# Antibody Fv design against glucose-6-phosphate isomerase

Target sequence, glucose-6-phosphate isomerase: MKKEYEKKTVRKLNDMKDRFKNTKGVRGNPLLYTVYINDFRTYETGLTVIEPGTINKEFYMTKGHRHKKPSREIYIPLSGKGKLLLQGAKAKLISMKKGEVYIIPKNQGHRLINTGNKRFEILTIYSKDTGHDYNFKFKKRVFK

Starting Fv, with its heavy (H:) and light (L:) chains each numbered sequentially: VH: QVQLQQSDAELVKPGASVKISCKASGYSFNILRYHWAKQKPEQGLEWIGYIRPGDGDTKYNEKFKGKATLTADKSSSTAYMQLNSLTSEDSAVYFCKRGMLGHWGQGTTLTVSS VL: DIQMTQSPASLSVSVGETVTITCRASENIDDQLAWYQQKQGKSPQLLVYAASTLEDGVPSRFSGSGSGTQYSLKINSLQSEDFGSYYCQHYKNSVLTFGGGTRLEIK

Predicted starting complex, target first:
């Protein structure tokens, strides 16, 4: 089924090398994930599609961020297997279940990780204009 | 392959109005915005505005308010742009565009001539 | 309203040369910038989106870069089919604004 979207974001390894523990010896510039975005004025929807794979045994993942303005997001996994990394004072890993609704708490870093062997697809719903703090540091990594 | 089919070229008199169509194919007509742009010969592209058919959300470039009217027909999956009070300055190729990236119509040439 | 300033307006270059085209936005557009190629009489064709992401099927001699308000399209080793017009476009806040364009001509 063809994805209907107004815009998209693509992340390949070269876009986020600094987020992985070790990128030495990795050949090429593999696609890590795509976000297909639709704009509904106050809110956007993002369909996040994370490819299966690892970078030196570390699973493919989203770049990860915290919002500059506090806001909640809603994540709903649609297919595949993966984890949600949430971080406030402490890091918490959640094994996501297809069709369940996950609310991203205000002021927490959040990152999606594909731990399966197929694409991990997550519907995300979030407020526009909240900003992204990509300098936020995560305290936990997920290895195969 | 073209997924937006625009109406044929138009030759019209000054003072007339014209309605250009953009027939879409795809998963959903109602969710995406349909944008329109103007390009005079050997000149750049100007954004005219958009319409989202599902809720009628519209926005116009201030330069084109009063000149252009954007509408959509959900039943035929067709977006329209009406241009009023035509002058020679309106002679251009007009494109429709689906979403923010790619997916342009083939363009409709409008010639306004006495 | 966000203005886009594109330069140069035109270039006369030879096959095999390297070209850089720039766009400046009047405010931060958060990498929401696309580059298009347009052949005379044709619709614009997407080359790059999200500032640096190459559209599928576009030759690797094209590359986009930049962030914030400053963006560039680079074409390495120009081919004869690369001559035509190039436009940047922002798409922040569901509004589209185009740069003034760059006409790339064979010398």
């Amino acid at each position: 089924m063809k994805k209907e979207y107004e815009k998209k974001t693509v992340r390949k390894l070269n876009d986020m090398k600094d987020r992985f523990k070790n990128t030495k010896g990795v050949r090429g510039n593999p696609l890590l994930y795509t976000v297909y975005i639709n704009d509904f004025r106050t809110y956007e929807t993002g369909l996040t599609v994370i490819e299966p794979g690892t970078i030196n045994k570390e699973f493919y993942m989203t770049k990860g961020h915290r919002h500059k303005k506090p806001s909640r997001e809603i994540y709903i996994p649609l297919s595949g297997k993966g984890k949600l990394l949430l971080q406030g004072a402490k890091a918490k890993l959640i094994s996501m279940k297809k069709g369940e609704v996950y609310i991203i708490p205000k002021n927490q870093g959040h990152r999606l990780i594909n731990t399966g062997n197929k694409r991990f697809e997550i519907l995300t719903i979030y407020s526009k204009d909240t900003g992204h703090d990509y300098n936020f540091k995560f305290k936990k990594r997920v290895f195969k | 392959q073209v997924q937006l089919q625009q109406s044929d070229a138009e030759l019209v008199k000054p003072g007339a109005s014209v309605k250009i169509s953009c027939k879409a194919s795809g998963y959903s007509f109602n969710i995406l915005r349909y944008h329109w742009a103007k390009q005079k010969p050997e000149q750049g592209l100007e954004w005219i505005g958009y319409i989202r058919p599902g809720d009628g959300d519209t926005k116009y470039n201030e330069k084109f308010k009063g000149k252009a009217t954007l509408t959509a027909d959900k039943s035929s999956s067709t977006a329209y742009m009406q241009l009023n009070s035509l002058t020679s300055e309106d002679s251009a190729v007009y494109f429709c565009k689906r979403g923010m990236l790619g997916h342009w119509g083939q363009g409709t040439t409008l010639t306004v001539s006495s | 309203d966000i203005q886009m300033t594109q330069s140069p307006a035109s270039l006369s270059v030879s096959v095999g040369e390297t070209v850089t085209i720039t766009c400046r936005a009047s405010e931060n557009i958060d990498d929401q910038l696309a580059w298009y190629q347009q052949k005379q009489g044709k619709s614009p064709q997407l080359l790059v989106y999200a500032a640096s992401t190459l559209e599928d099927g576009v030759p690797s001699r094209f590359s986009g870069s930049g962030s914030g308000t400053q963006y560039s399209l680079k074409i390495n080793s120009l081919q004869s089919e690369d001559f035509g017009s190039y436009y940047c476009q922002h798409y922040k806040n569901s509004v589209l604004t185009f740069g003034g364009g760059t006409r790339l001509e064979i010398k």

All structures and outcomes here are computed predictions, not laboratory measurements.

## Trial 1: H:p.Ser28Gly

Predicted binding was essentially unchanged by H:p.Ser28Gly. The serine, in CDR-H1, only grazed Glu4 in a target loop, and glycine did the same. The side chain seemed to contribute little in this pose, and the starting design was retained.

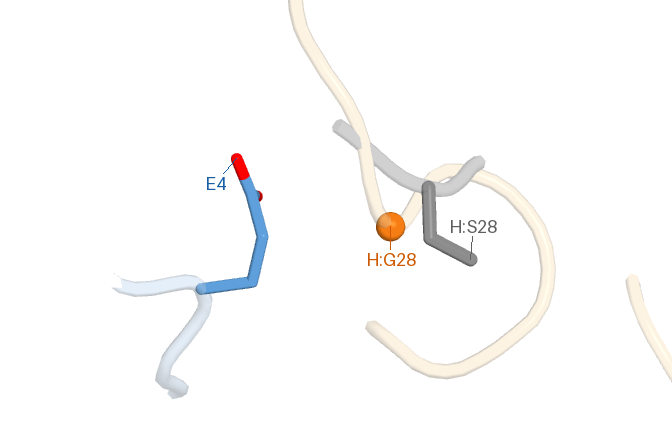
H:p.Ser28Gly beside target Glu4, with the old side chain in gray, the new one in orange and target residues in blue. Dashes in these pictures mark polar contacts in a single prediction; the text goes by what most predictions agree on, which may be fewer bonds.

## Trial 2: H:p.Arg33Tyr

With H:p.Arg33Tyr, predicted affinity fell sharply. The CDR-H1 arginine had formed salt bridges with target Glu6 and Asp39, along with hydrogen bonds involving the backbone. The variant could not be placed reliably on the target, so its contacts were unknown. A neutral ring cannot pair with acidic side chains as arginine does, which probably contributed. The swap was dropped.

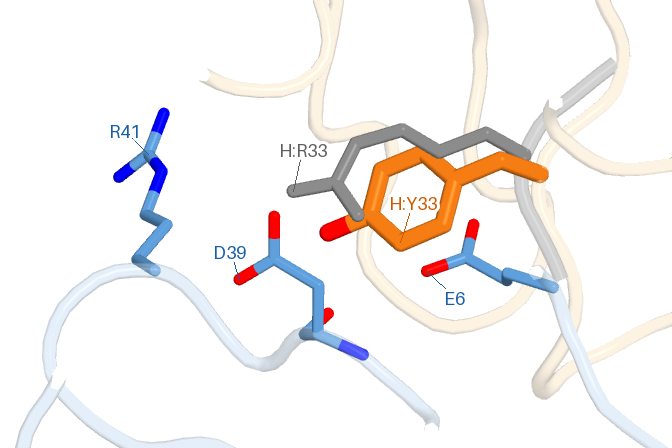
H:p.Arg33Tyr laid onto the earlier design's pose, with target Glu6, Asp39 and Arg41.

## Trial 3: L:p.Thr53Ser

The L:p.Thr53Ser variant was predicted to bind more tightly. Threonine in CDR-L2 had rested against target Val10, whereas serine, a methyl group smaller, only brushed it. Nearby, L:Glu55 gained a salt bridge with target Lys8. The smaller residue may have let the loop settle into that charge pairing. This became the best design so far.

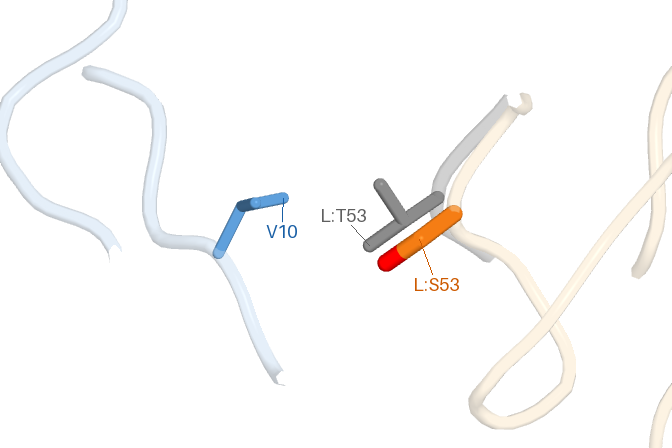
L:p.Thr53Ser next to target Val10.

## Trial 4: H:p.Ser28Arg and L:p.Tyr49Ile

Together, H:p.Ser28Arg and L:p.Tyr49Ile had a strongly negative predicted effect. In the best design so far, H:Ser28 hydrogen-bonded to target Glu4, but arginine hardly reached that residue despite its opposite charge. At framework position L:49, isoleucine lay against target Lys8 and Val10 as tyrosine had, though without a broad ring face. H:Arg52 also lost contact with target Phe40. The blame could not be divided, and neither swap was kept.

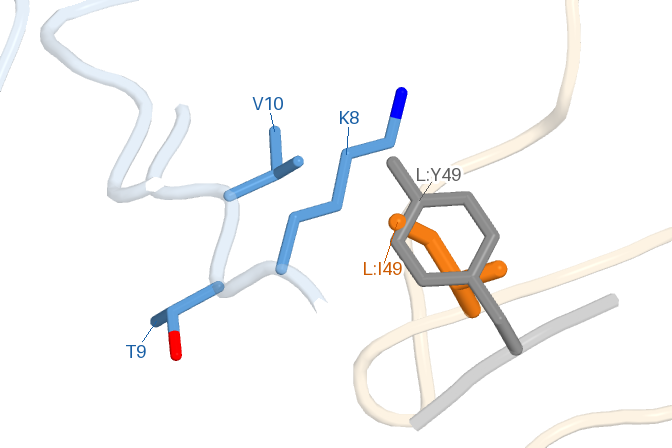
L:p.Tyr49Ile with target Lys8, Thr9 and Val10.

## Trial 5: L:p.Tyr49Phe

Predicted affinity rose with L:p.Tyr49Phe. Both rings lay against target Lys8 and Val10, so the contacts did not explain the gain. The tyrosine's initial hydrogen bond to Lys8 was already absent from the best design so far, and a ring without the hydroxyl may have better suited valine and the hydrocarbon stem of lysine. The swap was carried forward with L:Ser53.

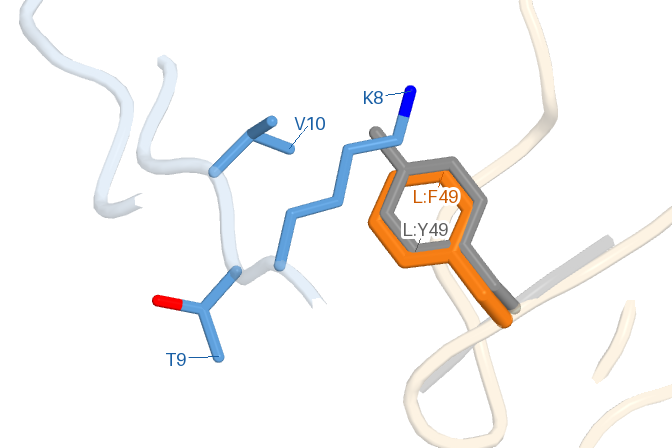
L:p.Tyr49Phe alongside target Lys8, Thr9 and Val10.

## Trial 6: H:p.Ser28Thr

H:p.Ser28Thr made no real difference to predicted binding. Serine now leaned against target Glu4, and threonine formed a hydrogen bond to it. Exchanging one small hydroxyl side chain for another apparently mattered little, and serine stayed.

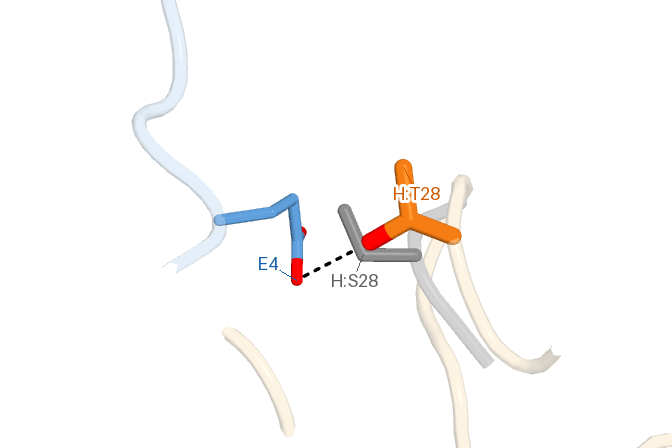
H:p.Ser28Thr near target Glu4.

## Trial 7: H:p.Gly26Ala and H:p.Leu101Ile

Combining H:p.Gly26Ala with H:p.Leu101Ile improved predicted binding. Alanine in CDR-H1 skimmed target Glu4, as glycine had. In CDR-H3, isoleucine kept leucine's main-chain hydrogen bond with target Glu6 and extended its contact from Lys7 to Tyr5 and Lys8. H:Tyr27 and H:Ser28 also gained hydrogen bonds to Glu4.

Isoleucine's branch near the backbone favors an extended conformation, which may have suited pairing with the target strand, while alanine may have steadied CDR-H1. Neither was tested alone, so they shared the credit and both joined the best design so far.

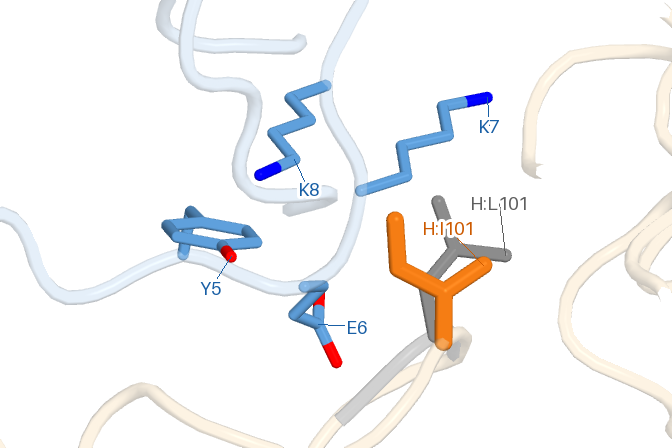
H:p.Leu101Ile with target Tyr5, Glu6, Lys7 and Lys8.

## Trial 8: H:p.Arg52Leu and H:p.Gly99Pro

The variant with H:p.Arg52Leu and H:p.Gly99Pro was predicted to bind much more weakly. The CDR-H2 arginine had hydrogen-bonded to the backbone of target Asp39 and lain against Phe40, while leucine only grazed Asp39. Proline in CDR-H3 pressed on target Glu6 more than glycine had, but neighboring H:Met100 lost its main-chain bond with that residue, possibly because proline constrained the loop.

H:Tyr27 and H:Ser28 also lost their backbone bonds to target Glu4. A new salt bridge from H:Arg98 to Glu4 and contact between H:Leu32 and Glu6 did not compensate, and both swaps were discarded.

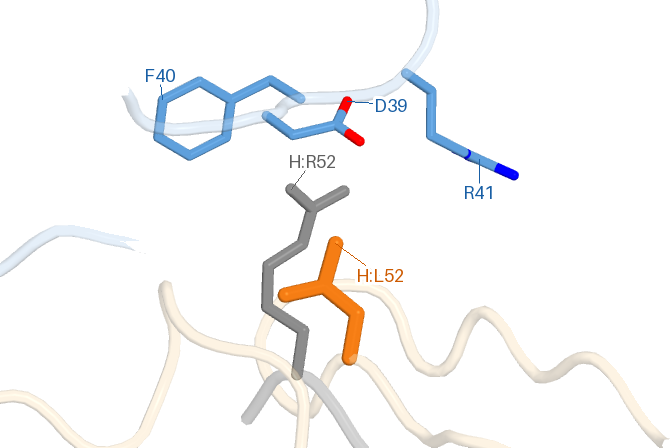
H:p.Arg52Leu with target Asp39, Phe40 and Arg41.

## Trial 9: H:p.Leu32Met and H:p.Arg52Phe

Predicted affinity held about level with H:p.Leu32Met and H:p.Arg52Phe. Methionine in CDR-H1 kept leucine's contacts with target Glu4 and Tyr5 and also reached Glu6. Phenylalanine gave up arginine's hydrogen bond to target Asp39 but stayed against Phe40, a natural partner for another ring. H:Tyr27 lost its backbone bond to Glu4. Gains and losses may have cancelled, and the pair was not adopted.

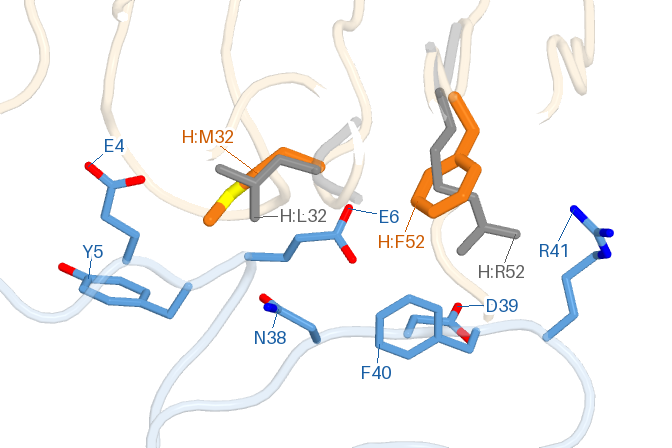
H:p.Leu32Met and H:p.Arg52Phe with target Glu4, Tyr5, Glu6, Asp39 and Phe40 among the residues drawn.

## Trial 10: H:p.Leu32Phe and L:p.Glu55Ser

H:p.Leu32Phe plus L:p.Glu55Ser greatly reduced predicted binding. Phenylalanine added target Glu6 to leucine's contacts with Glu4 and Tyr5. Serine, short and uncharged, lost the glutamate's salt bridge with target Lys8 and made no lasting contact. Elsewhere, H:Ser28 no longer nestled against Glu4, nor H:Arg33 against Glu6, nor H:Ile101 against Lys8. The missing charge pair, crowding by the ring, or both could have been responsible. Neither swap was kept.

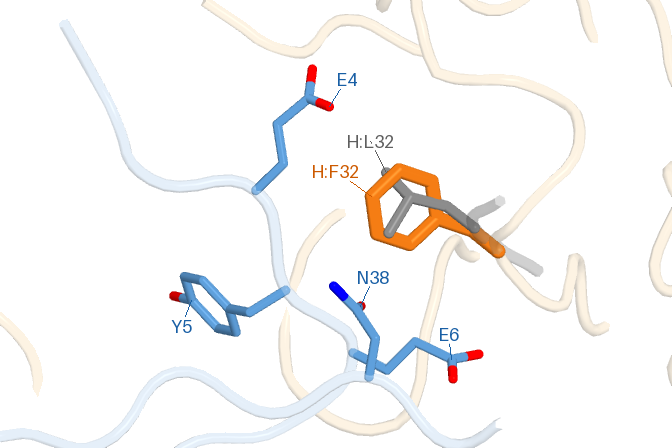
H:p.Leu32Phe with target Glu4, Tyr5, Glu6 and Asn38.

## Trial 11: H:p.Leu32Thr and L:p.Tyr91Arg

The predicted effect of H:p.Leu32Thr with L:p.Tyr91Arg was severely negative. Leucine had sat against target Glu4 and Tyr5, and the CDR-L3 tyrosine against Lys7. No dependable pose emerged for the variant. Threonine offers less nonpolar surface, and arginine would put a positive charge beside a lysine, but these explanations remained conjecture. Both swaps were dropped.

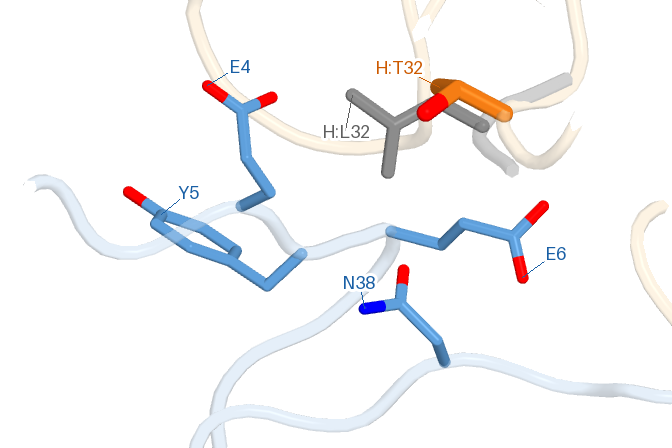
H:p.Leu32Thr with target Glu4, Tyr5, Glu6 and Asn38.

## Trial 12: H:p.Arg33Phe

Predicted affinity fell with H:p.Arg33Phe. The ring kept the backbone hydrogen bond to target Glu6 and stayed against Glu6 and Asp39, but the salt bridges and the bond to the Asp39 backbone were gone. Added contacts from H:Tyr27, H:Leu32 and H:Met100 did not make up for them. Together with the tyrosine result, this suggested that the site needed positive charge as well as bulk. Arginine stayed.

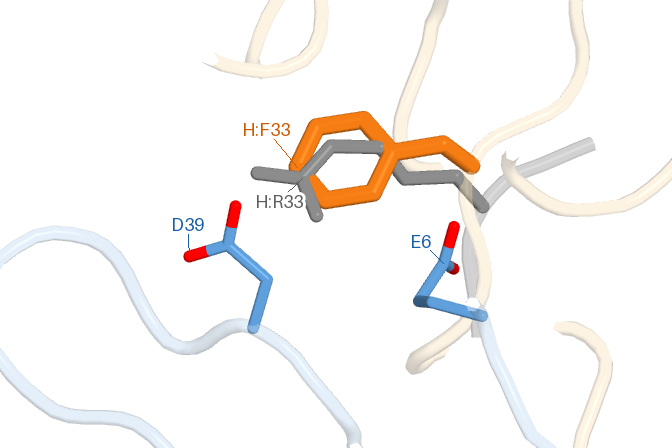
H:p.Arg33Phe with target Glu6 and Asp39.

## Trial 13: H:p.Arg52Ile and L:p.Phe49Ile

A design carrying H:p.Arg52Ile and L:p.Phe49Ile was predicted to bind far more weakly. Arginine had engaged target Asp39 and Phe40, and phenylalanine had covered Lys8 and Val10. The variant's placement was too uncertain to assign new contacts. Both swaps replaced a flat group with a branched aliphatic one, echoing the poor results of trials 4 and 8, though always alongside another change. Neither was kept.

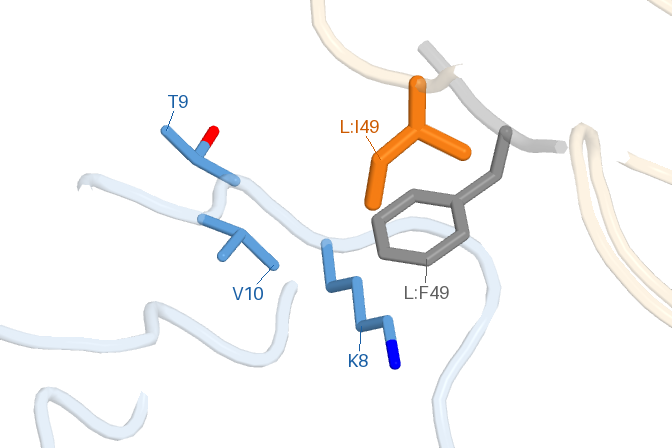
L:p.Phe49Ile with target Lys8, Thr9 and Val10.

## Trial 14: H:p.Ser28Lys

H:p.Ser28Lys left predicted affinity about where it was. Lysine lost serine's side-chain hydrogen bond to target Glu4 but kept the backbone bond and close contact, and H:Tyr27 also settled against Glu4. No salt bridge appeared. The position seemed fairly indifferent to its side chain, and serine was retained.

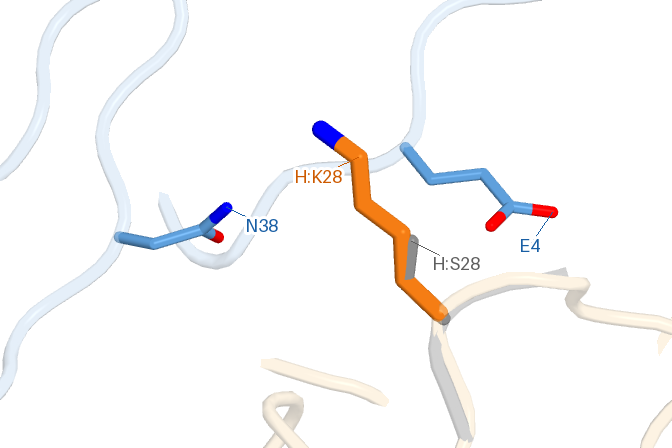
H:p.Ser28Lys with target Glu4 and Asn38.

## Trial 15: H:p.Arg52Tyr and L:p.Ser53Lys

With H:p.Arg52Tyr and L:p.Ser53Lys, predicted binding was largely unchanged. Tyrosine only brushed target Asp39 and Phe40, which arginine had engaged directly. Lysine reached much farther than serine, lying against target Val10, hydrogen-bonding to its backbone and forming a salt bridge with Asp15. A light-chain gain may have offset a heavy-chain loss, but the pair was not carried forward.

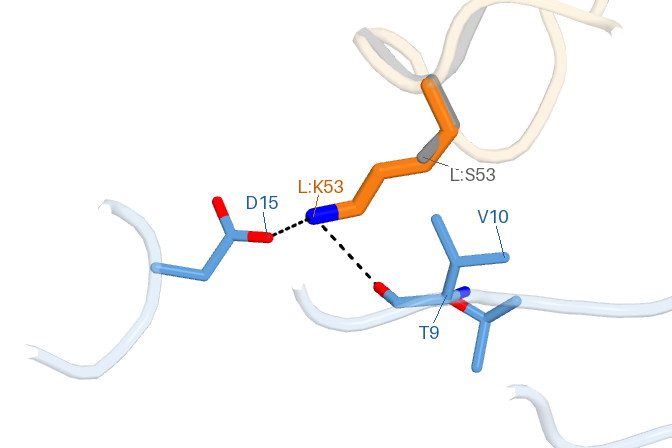
L:p.Ser53Lys with target Thr9, Val10 and Asp15.

## Trial 16: H:p.Ala26Leu and L:p.Tyr91Leu

Predicted affinity dropped steeply with H:p.Ala26Leu and L:p.Tyr91Leu. Leucine at H:26 lost even alanine's faint contact with target Glu4, and the backbone bonds from H:Tyr27 and H:Ser28 to Glu4 disappeared. Leucine at L:91 still lay against target Lys7, but lacked an aromatic face to offer its positive charge. H:His103 left target Tyr5, while H:Leu32 and H:Met100 gained contacts with Glu6. Either a displaced CDR-H1 or the lost ring might explain the result, and both swaps were discarded.

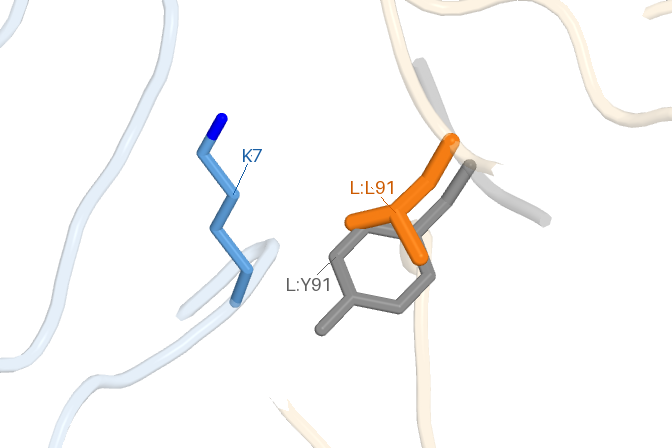
L:p.Tyr91Leu beside target Lys7.

## Trial 17: H:p.Tyr27Phe

The predicted effect of H:p.Tyr27Phe was negligible. Both residues hydrogen-bonded to target Glu4 through the backbone, so the hydroxyl appeared dispensable. Tyrosine stayed.

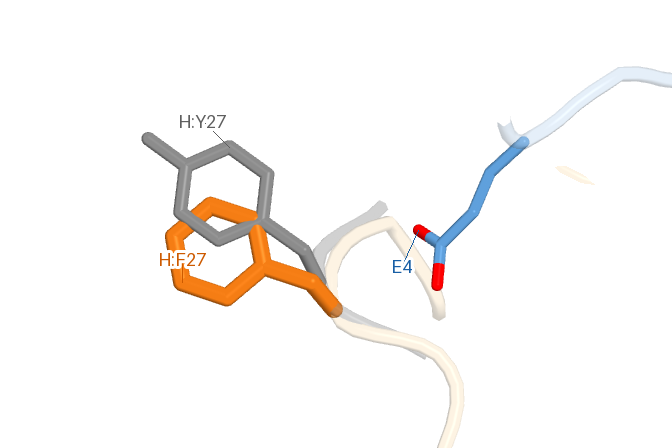
H:p.Tyr27Phe near target Glu4.

## Final design

The overall best design came from trial 7 and carried H:p.Gly26Ala, H:p.Leu101Ile, L:p.Tyr49Phe and L:p.Thr53Ser. It was predicted to bind far more tightly than the starting Fv, and its interface was modelled with confidence.

Final sequence: VH: QVQLQQSDAELVKPGASVKISCKASAYSFNILRYHWAKQKPEQGLEWIGYIRPGDGDTKYNEKFKGKATLTADKSSSTAYMQLNSLTSEDSAVYFCKRGMIGHWGQGTTLTVSS VL: DIQMTQSPASLSVSVGETVTITCRASENIDDQLAWYQQKQGKSPQLLVFAASSLEDGVPSRFSGSGSGTQYSLKINSLQSEDFGSYYCQHYKNSVLTFGGGTRLEIK

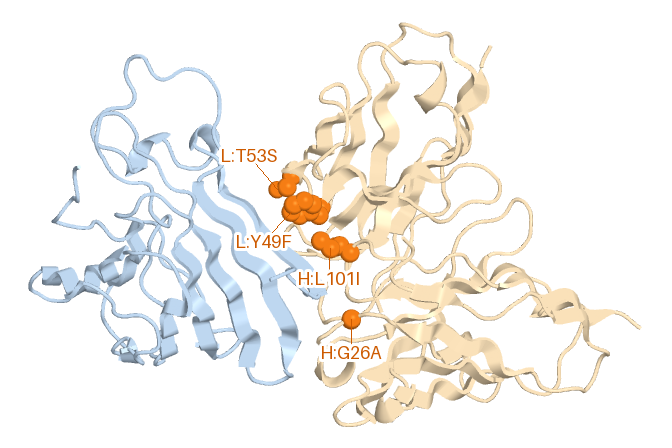
The whole final complex, with the target in pale blue, the binder in pale orange and side chains that differ from the start as orange spheres.

## What the predictions favored

The predictions favored a binder that followed the target's backbone from Glu4 to Val10 and also engaged Asp39 to Arg41. The clearest side-chain need was arginine at H:33, pairing with target Glu6 and Asp39. H:Met100 and H:Ile101 made main-chain bonds with Glu6, and H:Tyr27 and H:Ser28 anchored Glu4 through the backbone, with some freedom in their side chains. The best design had a small residue at H:26 and leucine at H:32, where methionine was tolerated in a paired swap.

Along target Lys7, Lys8 and Val10, the preferred arrangement was phenylalanine at L:49, serine at L:53, an acid at L:55 and tyrosine at L:91. Against target Phe40, H:52 fared best with arginine or an aromatic ring, though the rings were tested only in pairs. H:Asp57 with target Arg41, L:Gln32 with Lys7 and L:Ser94 with Asp39 added polar contacts that were never varied.

The predictions argued most directly against a neutral ring at H:33. Other changes to avoid appeared only in paired swaps, so their individual costs remained uncertain: isoleucine at L:49, leucine or isoleucine at H:52, proline at H:99, leucine at H:26, phenylalanine or threonine at H:32, arginine at H:28, and loss of the L:55 acid or the L:91 ring.